The target is a tail assembly chaperone from an unclassified Caudoviricetes virus, possibly just one domain of that protein. The binder is a nanobody, with residues numbered sequentially along the chain rather than by an antibody scheme.

Target sequence: MTMNKTTGQFETADGTVHEGIRIMLQDKLQLERTARIKKWDVQESPFTTTAFLVWHAAKREKITELSFEEFSDQIIDATMDTEGDDSDLAQS

Starting nanobody: EVQLVESGGGLVQAGESLRLSCAASGSDSFPIKMGWYRQPPGKQREGVAAINYQGNTKYAESVKGRFAISKANAKNTVYLQMNSLRPEDTAVYYCKVDDLWGTYWGQGTQVTVSS

The site spans the target's N-terminal residues, a helical face running from Lys28 to Leu53, a strand from Asp77 to Thr82, and an acidic loop leading to the C-terminal Ser92. The nanobody meets it with its three binding loops, CDR1, CDR2 and CDR3, and some framework residues.

Nothing here is measured: every structure and every effect is a prediction. Each trial makes one mutation in the template, meaning the best nanobody so far, and only an improvement is carried forward.

How is binding affected by K58N?

Result: Negatively, according to the prediction. The binder's Lys58, in CDR2, lies against target Leu89, Ala90 and Gln91. The shorter asparagine loses Ala90, and the binder's Lys33 also gives up a hydrogen bond to the backbone of target Thr82. Despite new contacts elsewhere, lysine's long chain seems better suited to covering the target's tail.

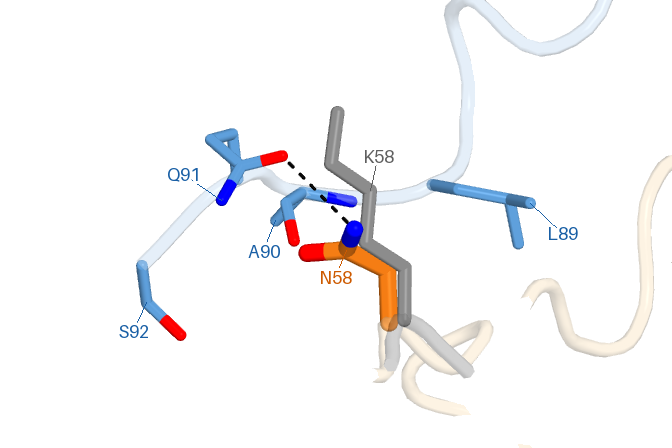
K58N beside target Leu89, Ala90, Gln91 and Ser92, with the old side chain gray, the new one orange and target residues blue. The close-ups each come from a single predicted structure, whose polar contacts are dashed; the text counts only contacts that most of the models share.

With W101T, is binding to the target tightened or loosened?

Result: Tightened, by the look of the model. The binder's Trp101, in CDR3, rests on target Lys28 and Glu32, whereas threonine only grazes target Met1. However, the backbones of binder Asp99 and Gly102 now hydrogen-bond to target Asn4, and binder Phe30 reaches target Met80. Removing the bulky ring may let the loop settle more comfortably. W101T enters the template.

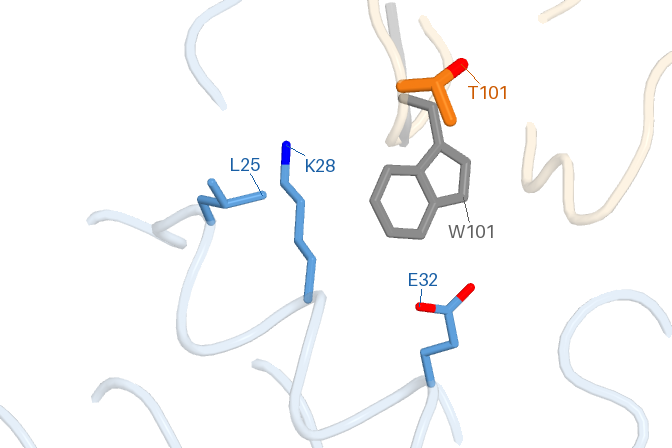
W101T with target Leu25, Lys28 and Glu32.

How does the A50G variant fare against the target, compared with the template?

Result: It is predicted to fare far worse. The binder's Ala50, in CDR2, makes only glancing contact with target Asp86 and Leu89, yet with glycine the complex cannot be placed reliably. Such faint contacts do not explain the drop; perhaps glycine makes this part of the nanobody too flexible.

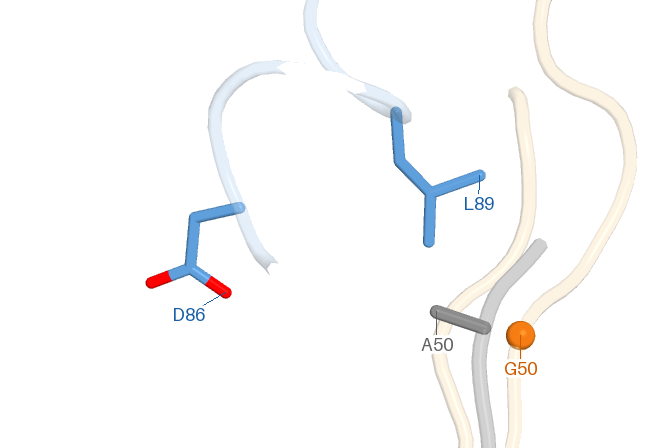
A50G with target Asp86 and Leu89.

So if we introduce D28T, does binding go down?

Result: No, predicted binding goes up. The binder's Asp28, in CDR1, has no consistent partner, while threonine hydrogen-bonds to target Gln43, and binder Pro31 comes to rest on that same residue. A neutral hydroxyl appears to suit this glutamine, even though binder Tyr53 loses a hydrogen bond to target Thr50 in this model. D28T joins the template.

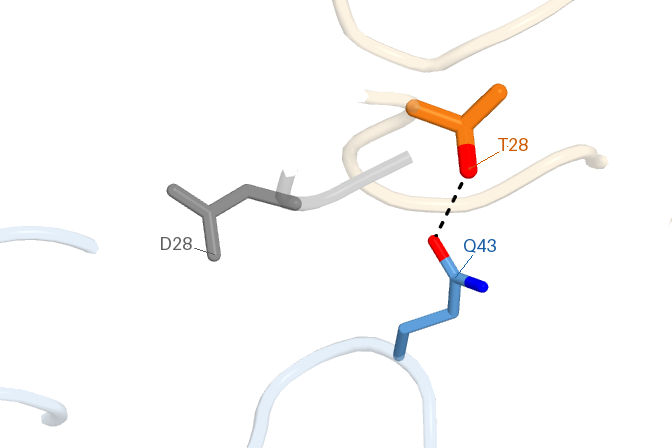
D28T near target Gln43, with the old binder laid onto the new pose.

What does Y104W do to binding?

Result: It lowers it, in the prediction. The binder's Tyr104, in CDR3, sits against target Met1, and tryptophan does the same. The larger ring finds no additional partner, and the contacts leave the decline unexplained.

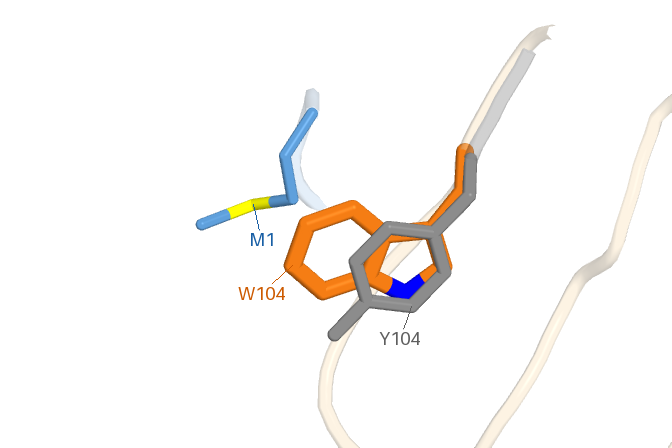
Y104W with target Met1.

Does S29T tighten or loosen binding?

Result: Seemingly neither, as modelled. In the template, the binder's Ser29 in CDR1 only brushes target Val42 and Gln43. Threonine is equally peripheral, so its extra methyl group apparently has little to offer. Serine stays.

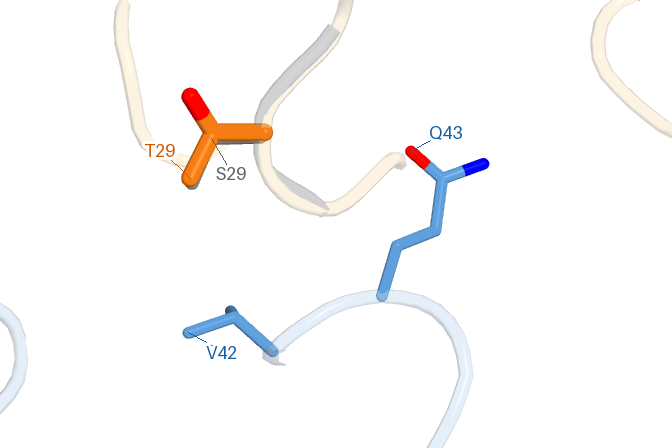
S29T with target Val42 and Gln43.

How does G102P compare with the template?

Result: Much worse, by the computation. The binder's Gly102, in CDR3, hydrogen-bonds through its backbone to target Asn4. Proline keeps such a bond and adds contact with target Met1, while the binder's CDR1 shifts its hold on target Gln43. These contacts do not account for so large a loss, but the loop may need a backbone shape that glycine adopts easily and proline cannot.

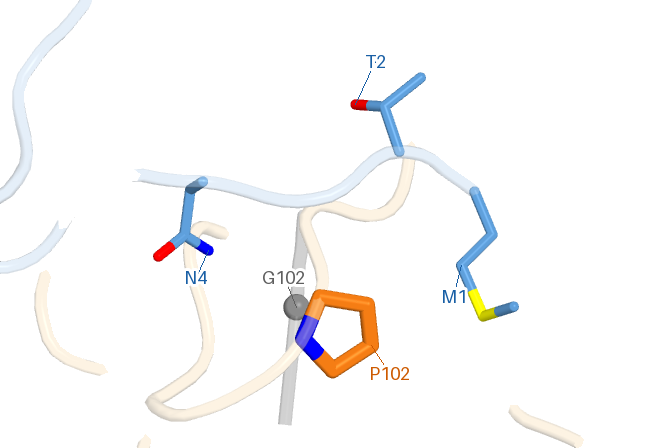
G102P with target Met1, Thr2 and Asn4.

If we introduce Q54R, does binding drop?

Result: No, it is predicted to rise. The binder's Gln54, in CDR2, scarcely reaches target Thr79. Arginine is longer and positively charged, and it forms a salt bridge with Asp77 on the target's strand, which probably explains the gain. Q54R becomes part of the template.

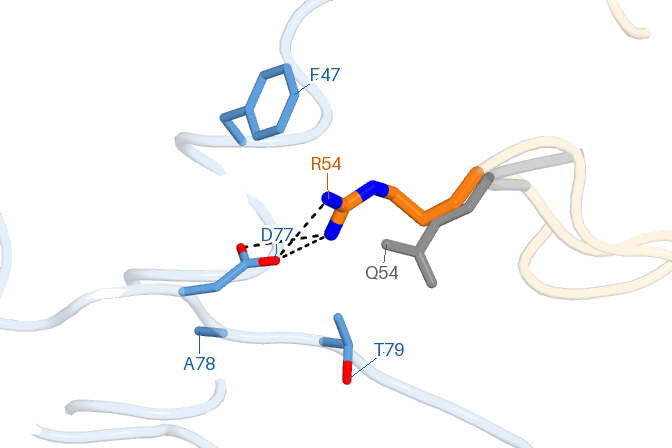
Q54R with target Phe47, Asp77, Ala78 and Thr79.

How is binding affected by G102D?

Result: Very negatively, the model suggests. Aspartate loses the backbone bond from binder Gly102 to target Asn4 and finds no stable replacement. Next along CDR3, binder Thr103 loses its backbone pairing with target Thr2, and binder Tyr104 leaves target Met1. Taken with proline, this suggests a position that needs glycine's flexibility or its lack of a side chain.

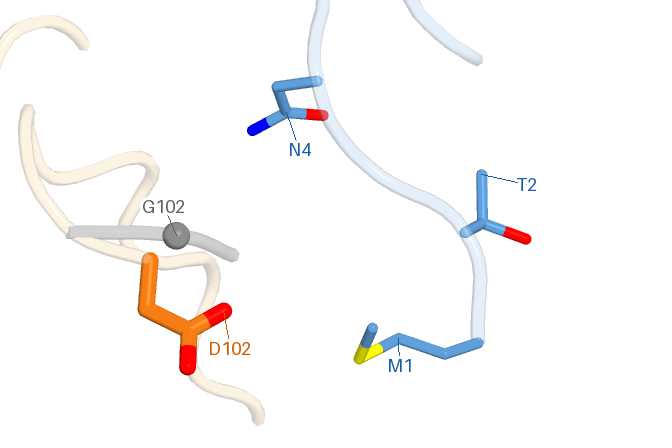
G102D with target Met1, Thr2 and Asn4.

With Y53Q, is binding tightened or loosened?

Result: Loosened, going by the prediction. In the current template, the binder's Tyr53 in CDR2 hydrogen-bonds to target Thr50 and the backbone of target Met80, and also presses against Met80. Glutamine preserves both bonds but not the packing, and the binder's CDR1 loses contacts with target Val42 and Gln43. The aromatic ring seems to supply something that hydrogen bonds alone do not.

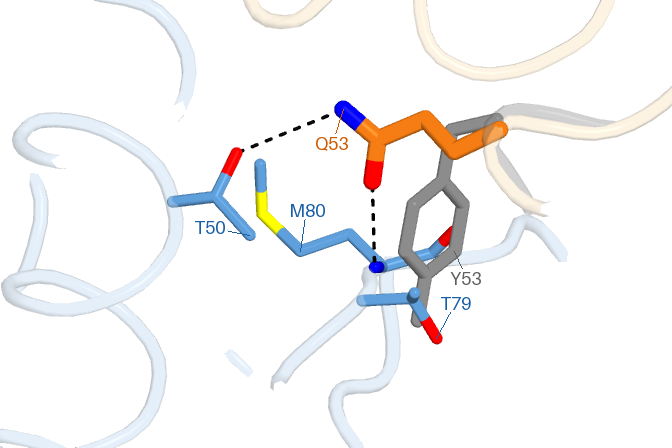
Y53Q with target Thr50, Thr79 and Met80, the old binder laid onto the new pose.

How does the K33S variant fare against the template?

Result: It fares far worse in the model. The binder's Lys33, in CDR1, forms salt bridges with target Asp81 and Asp86 and a hydrogen bond to the backbone of target Thr82. Serine, short and uncharged, makes none of these and hardly reaches Thr82 or Asp86. This acidic patch appears to call for a long, positive side chain.

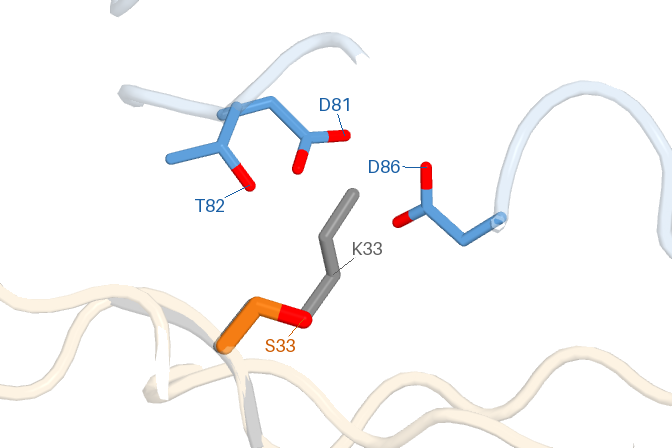
K33S with target Asp81, Thr82 and Asp86.

So if we introduce Y104P, does binding go down?

Result: Yes, predicted binding drops sharply. Tyrosine here rests on target Met1, but the proline variant yields no dependable binding arrangement. Proline removes the aromatic ring and constrains the backbone, and either could matter. Since tryptophan also falls short, simply being aromatic does not seem sufficient.

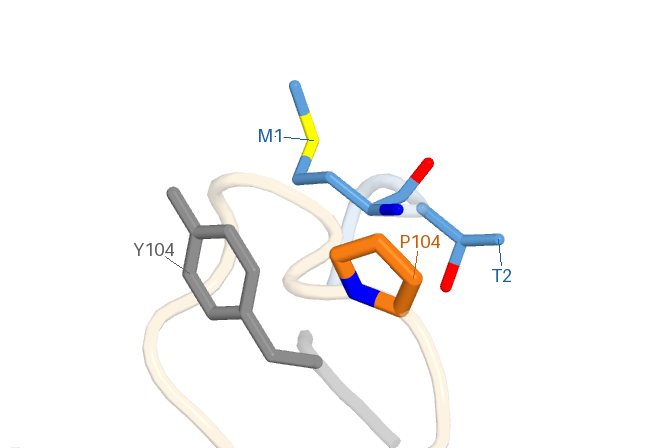
Y104P near target Met1 and Thr2, with the variant laid onto the earlier design's pose.

What effect does R54A have on binding?

Result: A strongly negative one, as computed. Alanine loses the salt bridge to target Asp77 and has no lasting contact of its own. New packing by the binder's framework Tyr37 and Trp105 on the target's acidic loop does not compensate. With arginine ahead of both glutamine and alanine, reach and positive charge look like the useful properties.

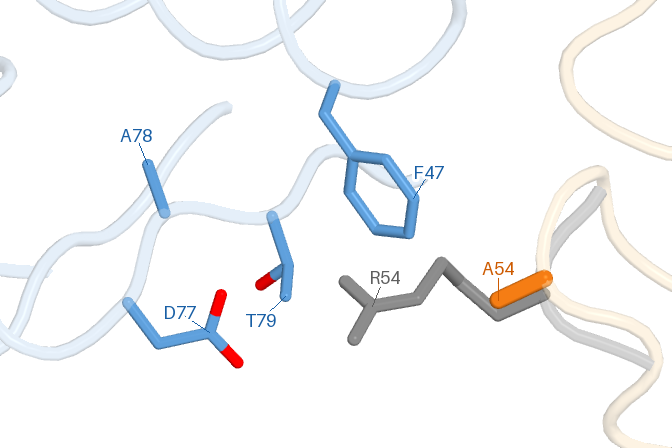
R54A with target Phe47, Asp77, Ala78 and Thr79.

Does T103F tighten or loosen the hold on the target?

Result: It is expected to loosen it. The binder's Thr103, in CDR3, pairs backbone to backbone with target Thr2 and hydrogen-bonds to target Asn4. Phenylalanine trades these bonds for packing against target Asn4 and Thr82, while binder Gly102 and Tyr104 lose their contacts with the N-terminal segment. A small polar residue probably keeps that segment better aligned.

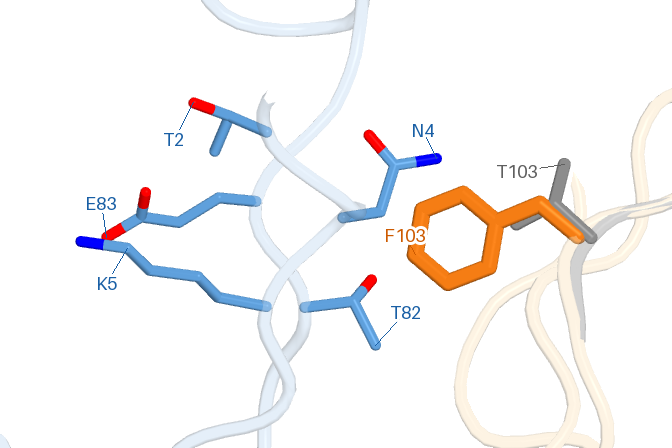
T103F with target Thr2, Asn4, Lys5, Thr82 and Glu83.

Briefly, how does L100F fare compared with the template?

Result: It is predicted to fare worse. In the template, the binder's Leu100 in CDR3 lies against target Lys28 and Leu53, with a backbone hydrogen bond to Lys28. Phenylalanine retains all this and also touches target Thr49 and Met80. The contacts alone would not suggest a decline; the rigid ring may crowd a space that fits leucine.

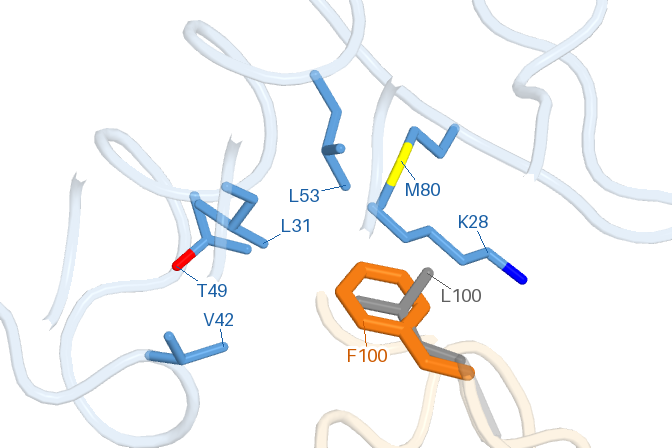
L100F with target Lys28, Leu31, Val42, Thr49, Leu53 and Met80.

If we introduce S29G, does binding fall?

Result: No, it holds about steady in the prediction. Glycine skims target Val42 and Gln43 just as serine and threonine do, so this CDR1 side chain seems to contribute little. The template keeps serine.

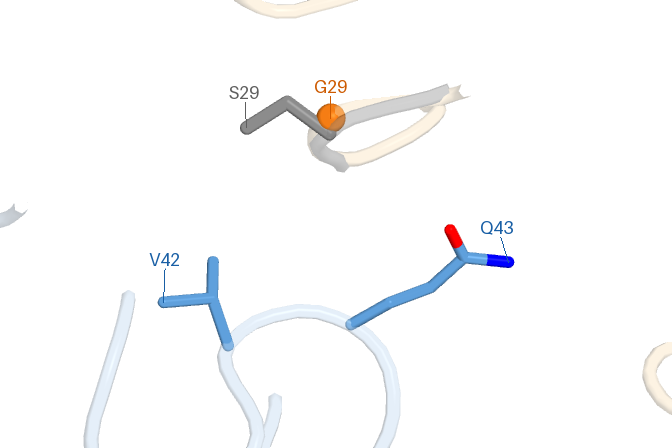
S29G with target Val42 and Gln43.

How is binding affected by D99T?

Result: Negatively, as modelled. The binder's Asp99, in CDR3, bonds to target Asn4 through its backbone, and threonine does too. The changes lie elsewhere: binder Leu100 gains contact with target Met80, while binder Pro31 and framework Asn76 let go of target Gln43. Aspartate may act indirectly, by helping to shape the loop.

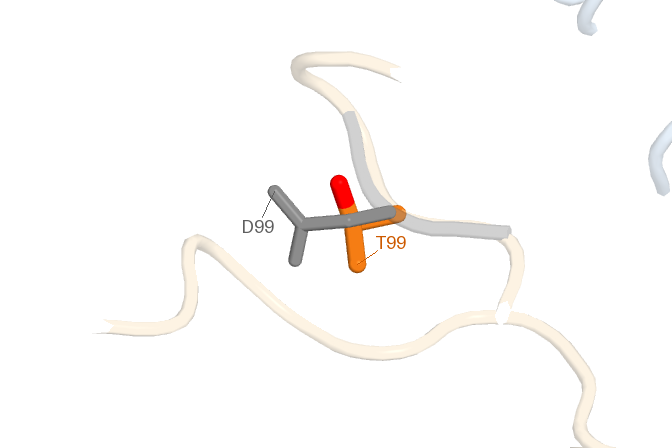
D99T, with no target residue close enough to be drawn.

With Y59N, is binding tightened or loosened?

Result: Neither, by the look of the prediction. The binder's Tyr59, in CDR2, pairs its backbone with that of target Ala90 and leans on target Ser92. Asparagine keeps the pairing and hydrogen-bonds to Ser92 instead, apparently an even trade. Tyrosine stays.

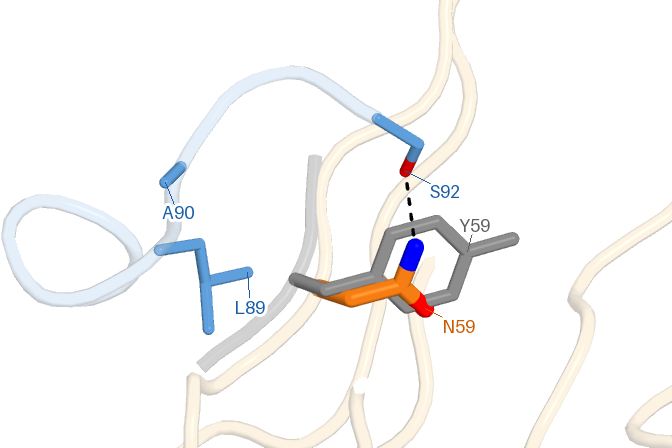
Y59N with target Leu89, Ala90 and Ser92.

How does the Y59Q variant compare with the template?

Result: It fares about equally in the model. Glutamine loses the contact with target Ser92 but keeps the backbone pairing with target Ala90. All three residues tried here share that pairing, which suggests the main chain matters more than the side chain. The template is unchanged.

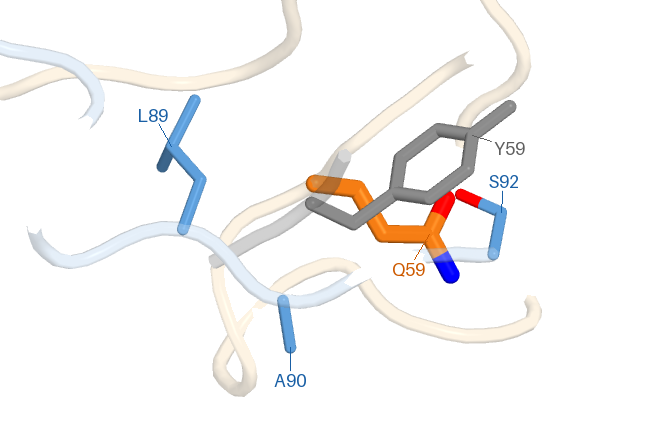
Y59Q with target Leu89, Ala90 and Ser92.

The best design overall is D28T+Q54R+W101T. It is predicted to bind far better than the starting nanobody, and its interface is modelled with confidence.

Final nanobody: EVQLVESGGGLVQAGESLRLSCAASGSTSFPIKMGWYRQPPGKQREGVAAINYRGNTKYAESVKGRFAISKANAKNTVYLQMNSLRPEDTAVYYCKVDDLTGTYWGQGTQVTVSS

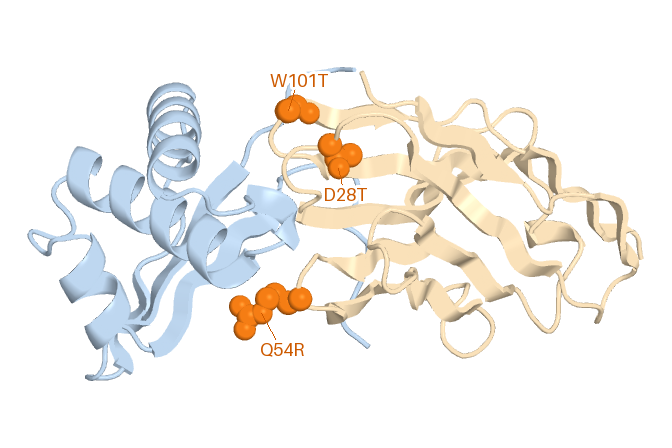
The whole final complex, with the target pale blue, the binder pale orange and the side chains that differ from the start as orange spheres.

What, then, does this target want from a binder? The predictions favor long, positive side chains facing its aspartates: binder Lys33 for target Asp81 and Asp86, and binder Arg54 for target Asp77. Binder Lys96 adds a salt bridge to target Asp85, though no trial tests it. On the helical face and adjoining strand, they favor the binder's Thr28 for hydrogen bonding, Tyr53 for both bonding and packing, and a modestly sized Leu100, alongside the untested packing of Phe30 and Ile32.

At the target's N-terminus, the models prefer a CDR3 with Asp99, a small Thr101, Gly102, a polar Thr103 and Tyr104. Along the target's tail, they prefer binder Ala50 and the long Lys58, while binder positions 29 and 59 tolerate the alternatives tried. The changes to avoid, on these predictions, are removing the positive charge at 33 or 54, replacing Gly102, putting glycine at 50 or proline at 104, and adding bulk to CDR3 merely to touch more of the target.